The target is a CheY-like response regulator from Methanocella arvoryzae.

Target sequence: MSDGDDKKPFVAIVDDEPDLQKLYRLAISSRGYPISYIASDGTDALEKQSKANHKPDIVIIDHRMPTKNGVETTKEILATTPATRIIFVSADEAVEKEAIEAGATKFLKKPISLKDLLRNIDEEAKKVSA

Starting binder sequence: PEEYYRALERLMEHFSRFGIVFESVEELREFLEDARRYARENEDGSEEDLRELFRSFGEEAEENGAEDLIFRR

Structure prediction before any mutation:
Amino acid sequence: MSDGDDKKPFVAIVDDEPDLQKLYRLAISSRGYPISYIASDGTDALEKQSKANHKPDIVIIDHRMPTKNGVETTKEILATTPATRIIFVSADEAVEKEAIEAGATKFLKKPISLKDLLRNIDEEAKKVSA
Amino acid sequence: PEEYYRALERLMEHFSRFGIVFESVEELREFLEDARRYARENEDGSEEDLRELFRSFGEEAEENGAEDLIFRR
Repeated sequence: MSDGDDKKPFVAIVDDEPDLQKLYRLAISSRGYPISYIASDGTDALEKQSKANHKPDIVIIDHRMPTKNGVETTKEILATTPATRIIFVSADEAVEKEAIEAGATKFLKKPISLKDLLRNIDEEAKKVSA
Repeated sequence: PEEYYRALERLMEHFSRFGIVFESVEELREFLEDARRYARENEDGSEEDLRELFRSFGEEAEENGAEDLIFRR
């Protein structure tokens, strides 16, 4: 597999706000990343994770969710798919240690620019292909 | 006068409430241009998502034709 073609990793989006789901999906897809699934909360994410034909290489998890929080969701995704790279996004900086201990590969504190979010996805994507 | 910039300002304000900011109007314009190009080239629901995203803030934008500027005709 020495071909120079960039094979873009699959990305999943976990966020309970429909407008953010659309924004993320459009931004990530426009950057060339295929979307594995979009989930509205941790419970929805775990169900879609188990059923996905192409499991995501990268999952973007927003901590603010109505049922299962982002830390719990991170732990459960990694319990079944340990190679998954988790980008944890939260306005609550106090949760950063917990997110990293759960296995998140990045913690991004809100507010964050769309440009910076995409740059961080690119950085994680490079590590998937390594 | 172009109402396009008012629609852009409303979108920027809307997303800032969720903690996602555009650092400039140009960044938002670049995003919209990229998203529109992608949506025209792909039949994956992106075009409807783009329309719904703009419509959900854009009672004034739809009324003032900003949606036409984004979708071009």

All structures and binding effects here are computed, and only experiments could confirm them.

The first mutant changes binder Val21 to Ala and Asp49 to Lys, and is predicted to bind far worse than the starting design, which remains the template. Ala21 keeps a backbone hydrogen bond to target Ile112 but loses the one to Leu114 and the contact with Ser113. Lys49 replaces a salt bridge to target Arg25 with a like charge, probably an unfavorable exchange.

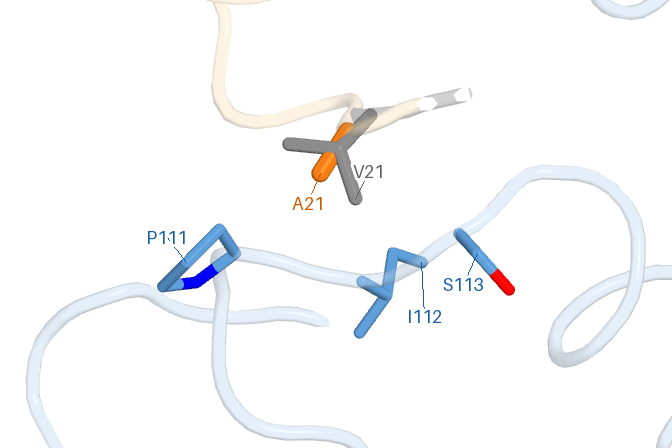
Val21 to Ala beside target Pro111, Ile112 and Ser113, with the old side chain gray, the new one orange and the target blue. These views use one predicted model apiece and draw its polar contacts as dashes; a bond that most other predictions lack is treated as absent in the text.

His14 to Glu, Ile20 to Met, Asp34 to Glu and Leu53 to Phe together come out level with the template in the prediction and are not kept. Glu14 loses the hydrogen bond to target Asp19, while Met20 preserves the hydrophobic contacts of isoleucine. Phe53 additionally reaches target Leu23 and Leu26, so gains and losses may cancel.

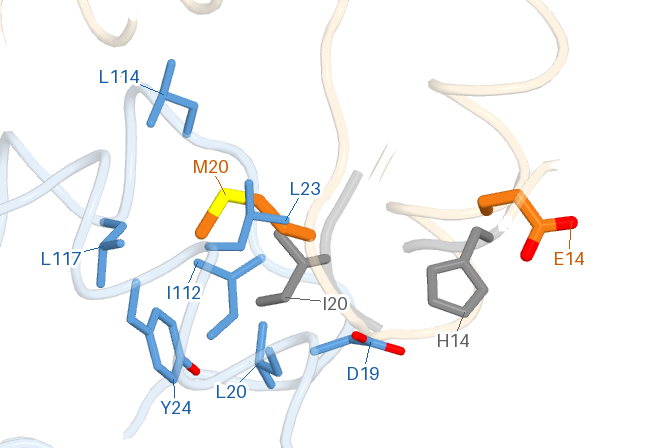
Ile20 to Met and His14 to Glu near target Asp19, Leu20, Leu23 and Tyr24.

With Phe15 to Met and Tyr38 to Phe, the mutant underperforms in silico. In the binder's first helix, Phe15 lies against target Asp19, Leu20 and Leu23, but methionine reaches only Leu23. Phe38 keeps the tyrosine's contacts, making the missing ring at 15 the likelier cause.

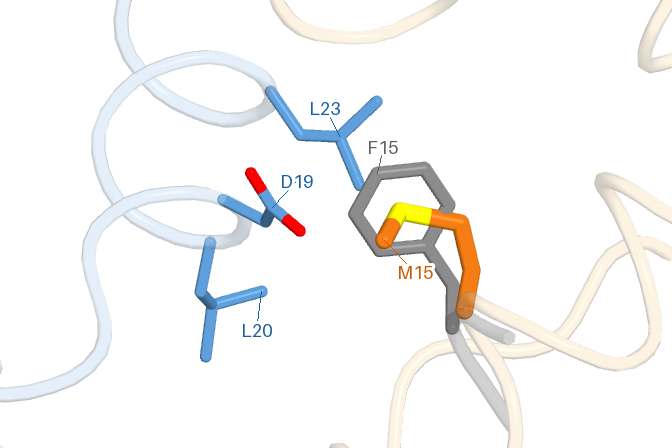
Phe15 to Met beside target Asp19, Leu20 and Leu23.

Combining Phe15 to Pro with Glu27 to Tyr puts the design far behind in the prediction. Proline makes no lasting target contact and may distort the helix. Tyr27 settles against target Leu114 and Lys115, evidently without compensating.

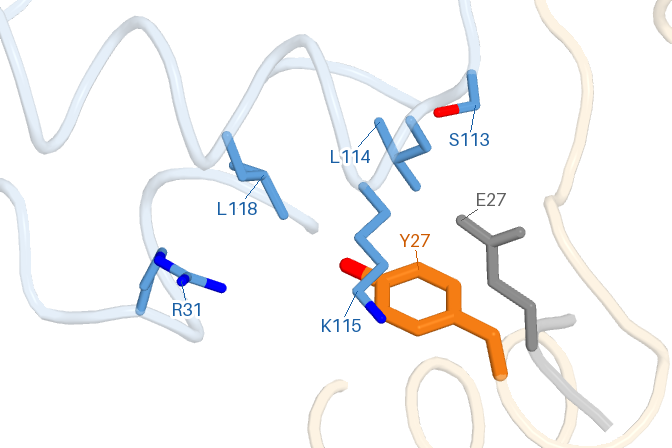
Glu27 to Tyr near target Leu114 and Lys115.

A mutant carrying Ile20 to Thr, Tyr38 to Arg, Asp44 to Met and Ser46 to Phe is predicted to bind much worse. It cannot be placed reliably on the target, so its contacts are unknown. Plausible costs are polar threonine facing target Leu20, Leu23, Tyr24 and Leu114, and the removal of Asp44's charge beside target Arg25.

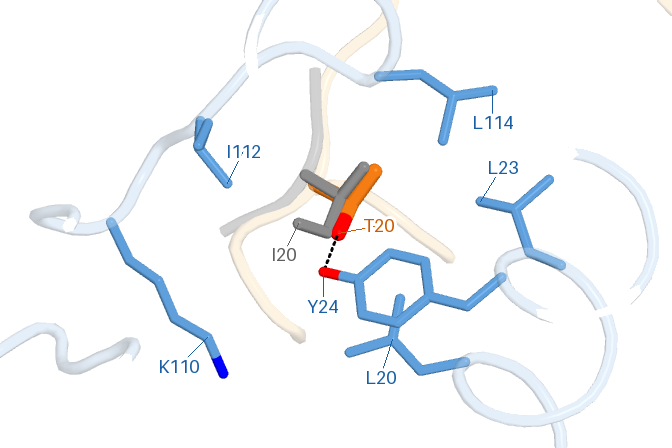
Ile20 to Thr among target Leu20, Leu23, Tyr24 and Leu114.

Phe18 to Trp, Ile20 to Val, Phe22 to Met and Asp44 to Tyr also underperform badly in silico, again with an uncertain binding geometry. Three neighboring hydrophobic side chains change shape and a salt-bridging acid disappears, so no single cause can be assigned.

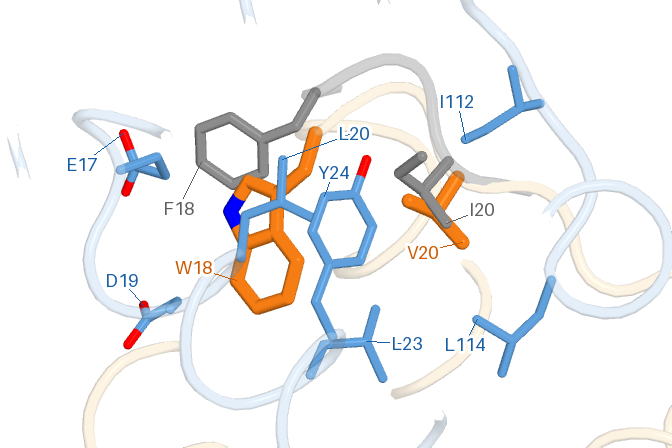
Ile20 to Val and Phe18 to Trp near target Glu17, Leu20 and Leu23.

The pair Phe18 to Leu and Ser46 to Ala comes out ahead in the prediction and becomes the template. Leu18 retains the contacts with target Glu17 and Leu20 and the backbone hydrogen bond to Lys110, while Ala46, like serine, only grazes the target. The contacts do not explain the gain, though both new residues generally suit helices.

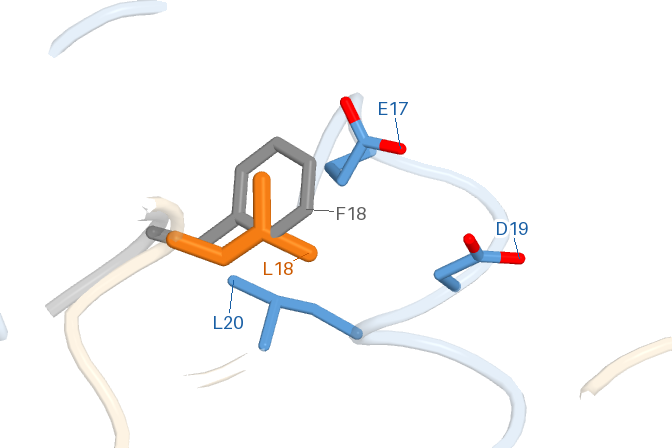
Phe18 to Leu beside target Glu17, Asp19 and Leu20.

On this template, His14 to Asn, Ser16 to Arg, Val21 to Ile and Glu27 to Asp leave predicted binding about the same and are set aside. Ile21 adds packing along target Pro111 to Ser113, and Asp27 trades a hydrogen bond to the backbone of target Lys115 for a salt bridge. Asn14 lets go of target Asp19, perhaps offsetting both.

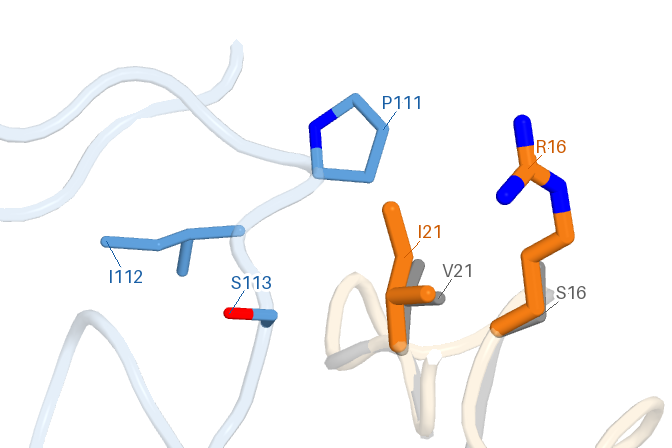
Val21 to Ile and Ser16 to Arg near target Pro111, Ile112 and Ser113.

Val21 to Ile with Ser56 to Arg performs on a par with the template in silico, so neither is adopted. Ile21 keeps both backbone bonds and touches target Pro111 and Ser113. Arg56 turns a hydrogen bond with target Asp19 into a salt bridge, but sits near target Lys22, whose like charge may blunt the benefit.

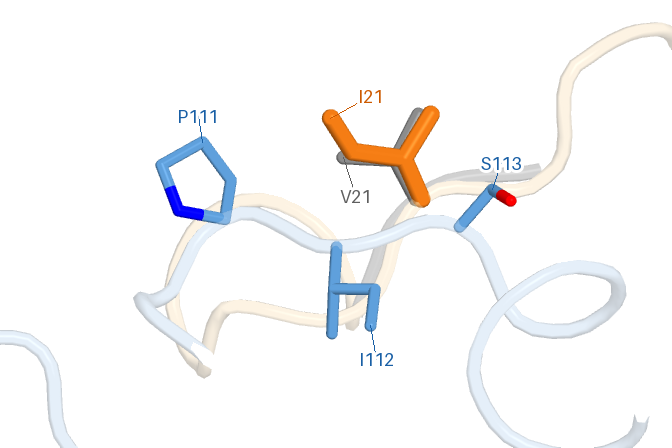
Val21 to Ile against target Pro111, Ile112 and Ser113.

The substitutions Leu18 to Lys, Val21 to Met, Arg40 to Glu and Ala46 to Asp fall far behind in the prediction. Lys18 forms a salt bridge with target Glu17 but gives up the backbone bond to Lys110. Met21 keeps its backbone pairing, whereas binder Asp44 loses both bonds to target Arg25. The new ion pair apparently cannot repay these losses.

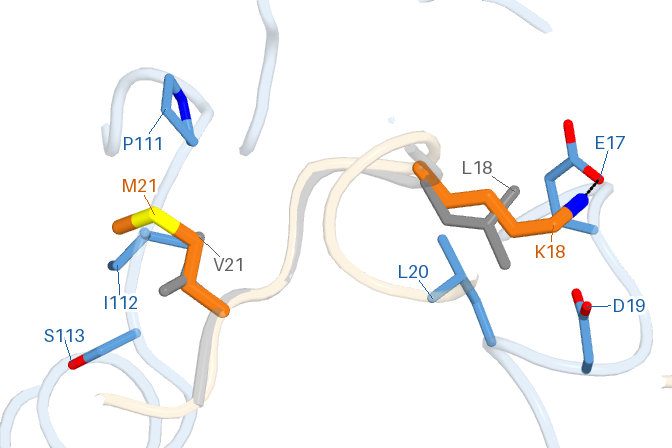
Val21 to Met and Leu18 to Lys near target Glu17, Leu20 and Pro111.

Much weaker binding is predicted for Phe15 to Met, Gly19 to Leu, Ala35 to Val and Tyr38 to Thr. Met15 again touches only target Leu23, and the short Thr38 no longer reaches target Ser29. Leu19 adds contacts with target Lys110 and Pro111, but this loop may need glycine's backbone freedom.

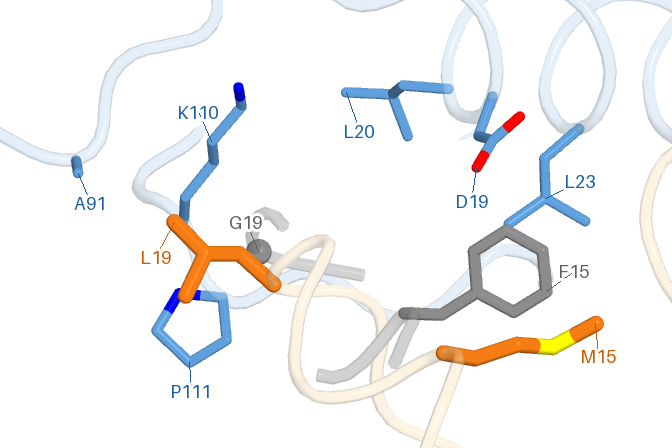
Gly19 to Leu and Phe15 to Met near target Leu23, Lys110 and Pro111.

When Gly19 to Arg joins Phe31 to Met, Ala46 to Ile and Leu53 to Tyr, the mutant underperforms by a wide margin in silico. Met31, in the second helix, trades the ring's contact with target Leu23 for Ser30, and binder Ile20 slips off target Leu20. Arg19 and Ile46 add contacts, but the hydrophobic center seems to fit less well.

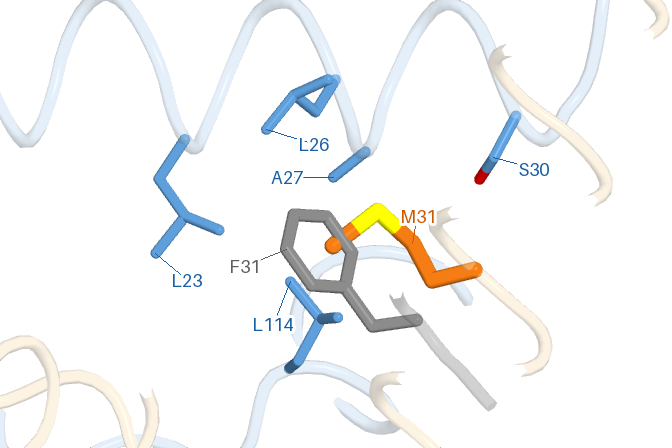
Phe31 to Met among target Leu23, Leu26, Ala27, Ser30 and Leu114.

Phe15 to Leu plus Asp44 to Gly is predicted to bind far worse. Leucine, like methionine, holds target Leu23 but misses Asp19. Gly44 loses both the salt bridge and the backbone hydrogen bond to target Arg25, and may loosen its loop.

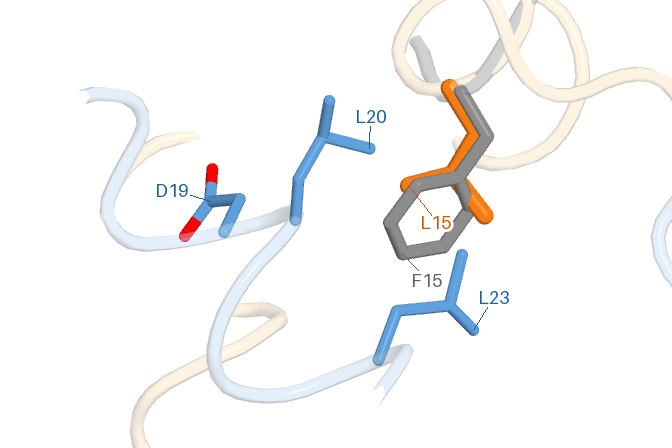
Phe15 to Leu beside target Asp19, Leu20 and Leu23.

Changing Phe31 to Leu, Ala35 to Leu, Leu53 to Val and Ser56 to Ala leaves the mutant far behind in the prediction. Phe31 spans target Leu23, Leu26, Ala27 and Leu114, while leucine reaches only the last, and the larger Leu35 finds no new partner. Val53 and Ala56 both withdraw from target Asp19, suggesting an underfilled interface.

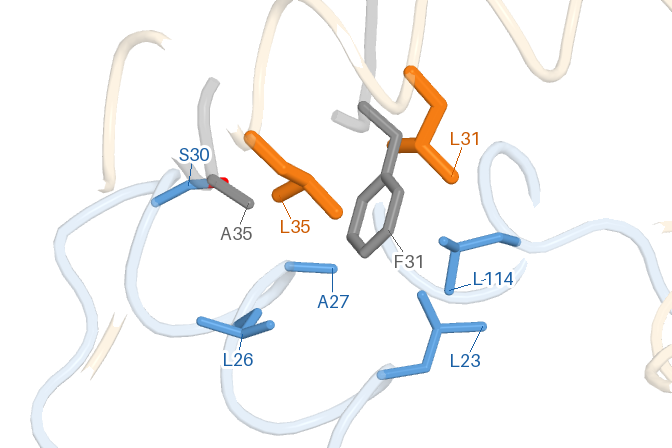
Phe31 to Leu and Ala35 to Leu near target Leu23, Leu26 and Leu114.

Tyr38 to His, Asp44 to Phe, Ala46 to Glu and Asp49 to Asn underperform heavily in silico. Both aspartates that pair with target Arg25 are gone. Glu46 supplies a replacement salt bridge and His38 bonds to the backbone of target Ser29, but one acid may not do the work of two.

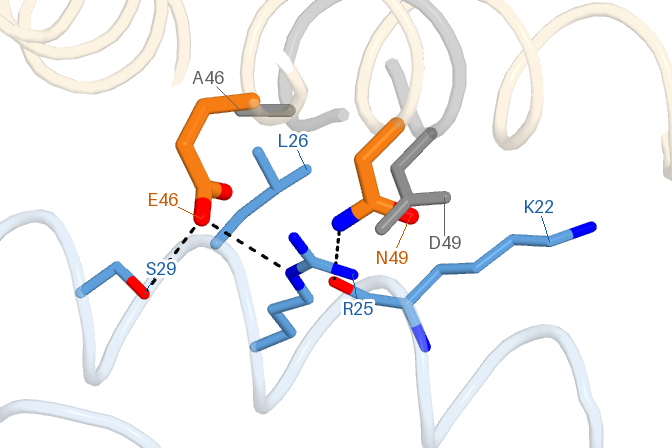
Asp49 to Asn and Ala46 to Glu near target Lys22, Arg25 and Ser29.

The double mutant Glu23 to Ser and Tyr38 to Thr comes out behind in the prediction. Serine removes a like charge near target Asp116 but also the contact with Ser113. Thr38 again misses target Ser29, and binder Asp44 loses its salt bridge, which may outweigh any relief from repulsion.

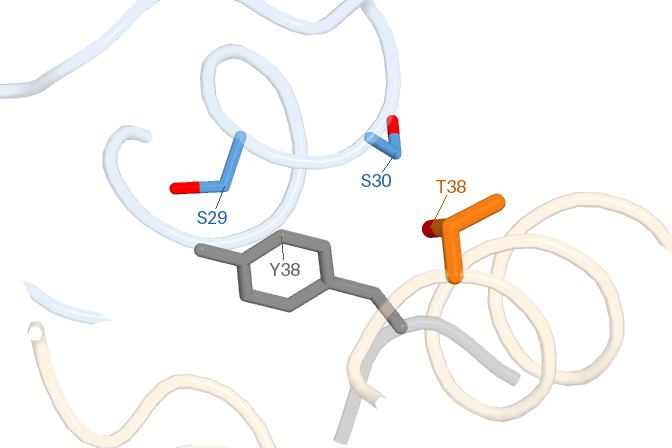
Tyr38 to Thr beside target Ser29 and Ser30.

Ile20 to Leu, Glu27 to Thr, Asp34 to Tyr and Leu53 to Pro are together predicted to bind much worse. Binder Leu20 keeps isoleucine's contacts and adds others, and Tyr34 bonds to the backbone of target Ser30. However, Thr27 releases target Lys115, and proline probably disrupts the third helix, consistent with nearby Asp44 losing target Arg25.

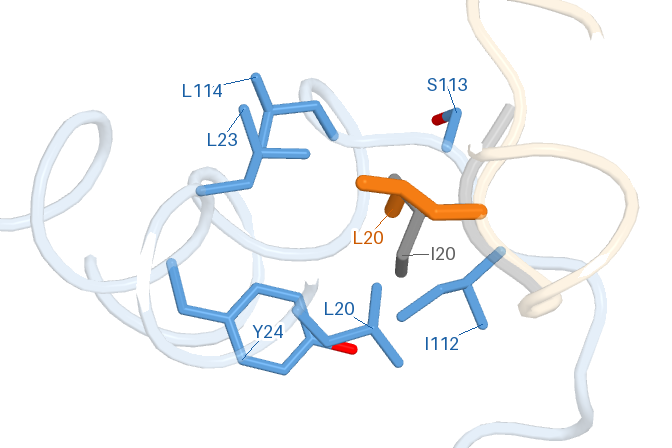
Ile20 to Leu among target Leu20, Leu23, Tyr24, Ile112 and Leu114.

With Gly19 to Glu, Glu23 to Lys, Tyr38 to Ser and Ala46 to Gly, the design trails far behind in the prediction. Glu19 touches target Lys110 and Pro111, but binder Val21 loses its backbone bond to target Leu114, hinting at a shifted loop. Lys23 finds no partner despite the nearby target Asp116, and Gly46 may weaken its helix.

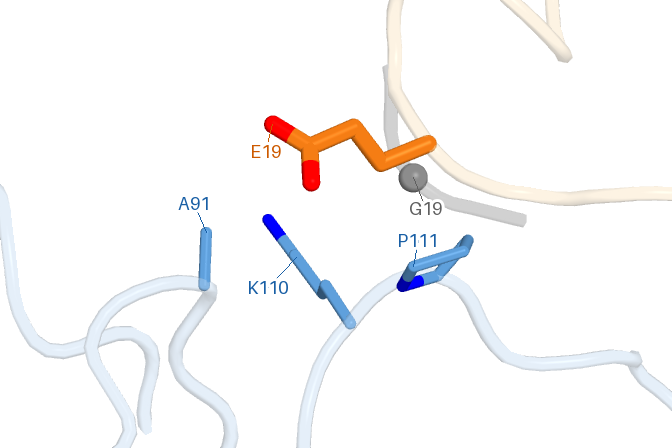
Gly19 to Glu near target Ala91, Lys110 and Pro111.

Pro1 to Ser, Val21 to Ile, Glu27 to Asp and Ser56 to Arg outperform the template in silico and are kept. Ile21 rests on target Pro111 with its backbone bonds intact, Asp27 and Arg56 form salt bridges with target Lys115 and Asp19, and Ser1 stays clear of the interface. The three contacting substitutions each appeared in mutants with no predicted gain, so the benefit may depend on the combination.

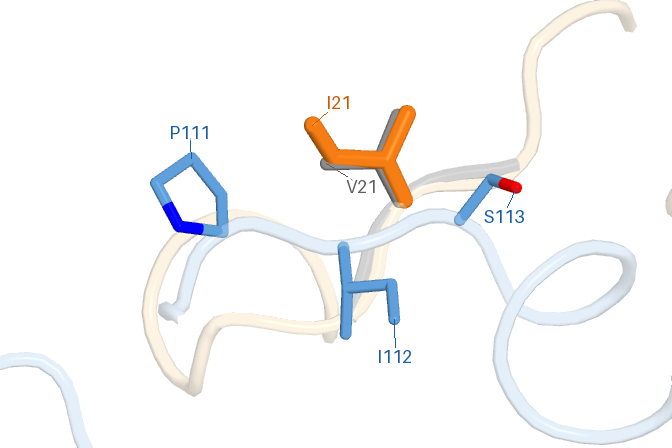
Val21 to Ile beside target Pro111, Ile112 and Ser113.

This mutant is the best overall, with a confidently modelled interface and far better predicted binding than the start. It carries Pro1 to Ser, Phe18 to Leu, Val21 to Ile, Glu27 to Asp, Ser46 to Ala and Ser56 to Arg.

Final binder sequence: SEEYYRALERLMEHFSRLGIIFESVEDLREFLEDARRYARENEDGAEEDLRELFRRFGEEAEENGAEDLIFRR

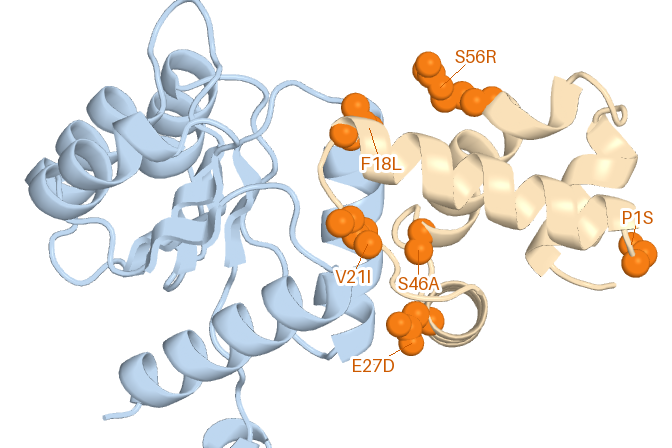
The final complex, with the target pale blue, the binder pale orange and the side chains that differ from the start as orange spheres.

Although no substitution is tested alone, the predictions favor covering target Leu20, Leu23, Tyr24, Leu26 and Leu114 with binder phenylalanines at 15 and 31, leucine at 18 and a sizeable hydrophobic residue at 20. They favor a loop with Gly19 and isoleucine or valine at 21, bonding backbone to backbone with target Ile112 and Leu114, and an aromatic ring at 38 over target Ser29 and Ser30.

Around this center, the predictions favor complementary charges: binder Asp44 and Asp49 for target Arg25, Asp27 for target Lys115, and Arg56 for target Asp19. They argue against replacing Phe15, Phe31 or Gly19, removing the acids at 44 and 49, or putting proline within the helices, even when other contacts are gained.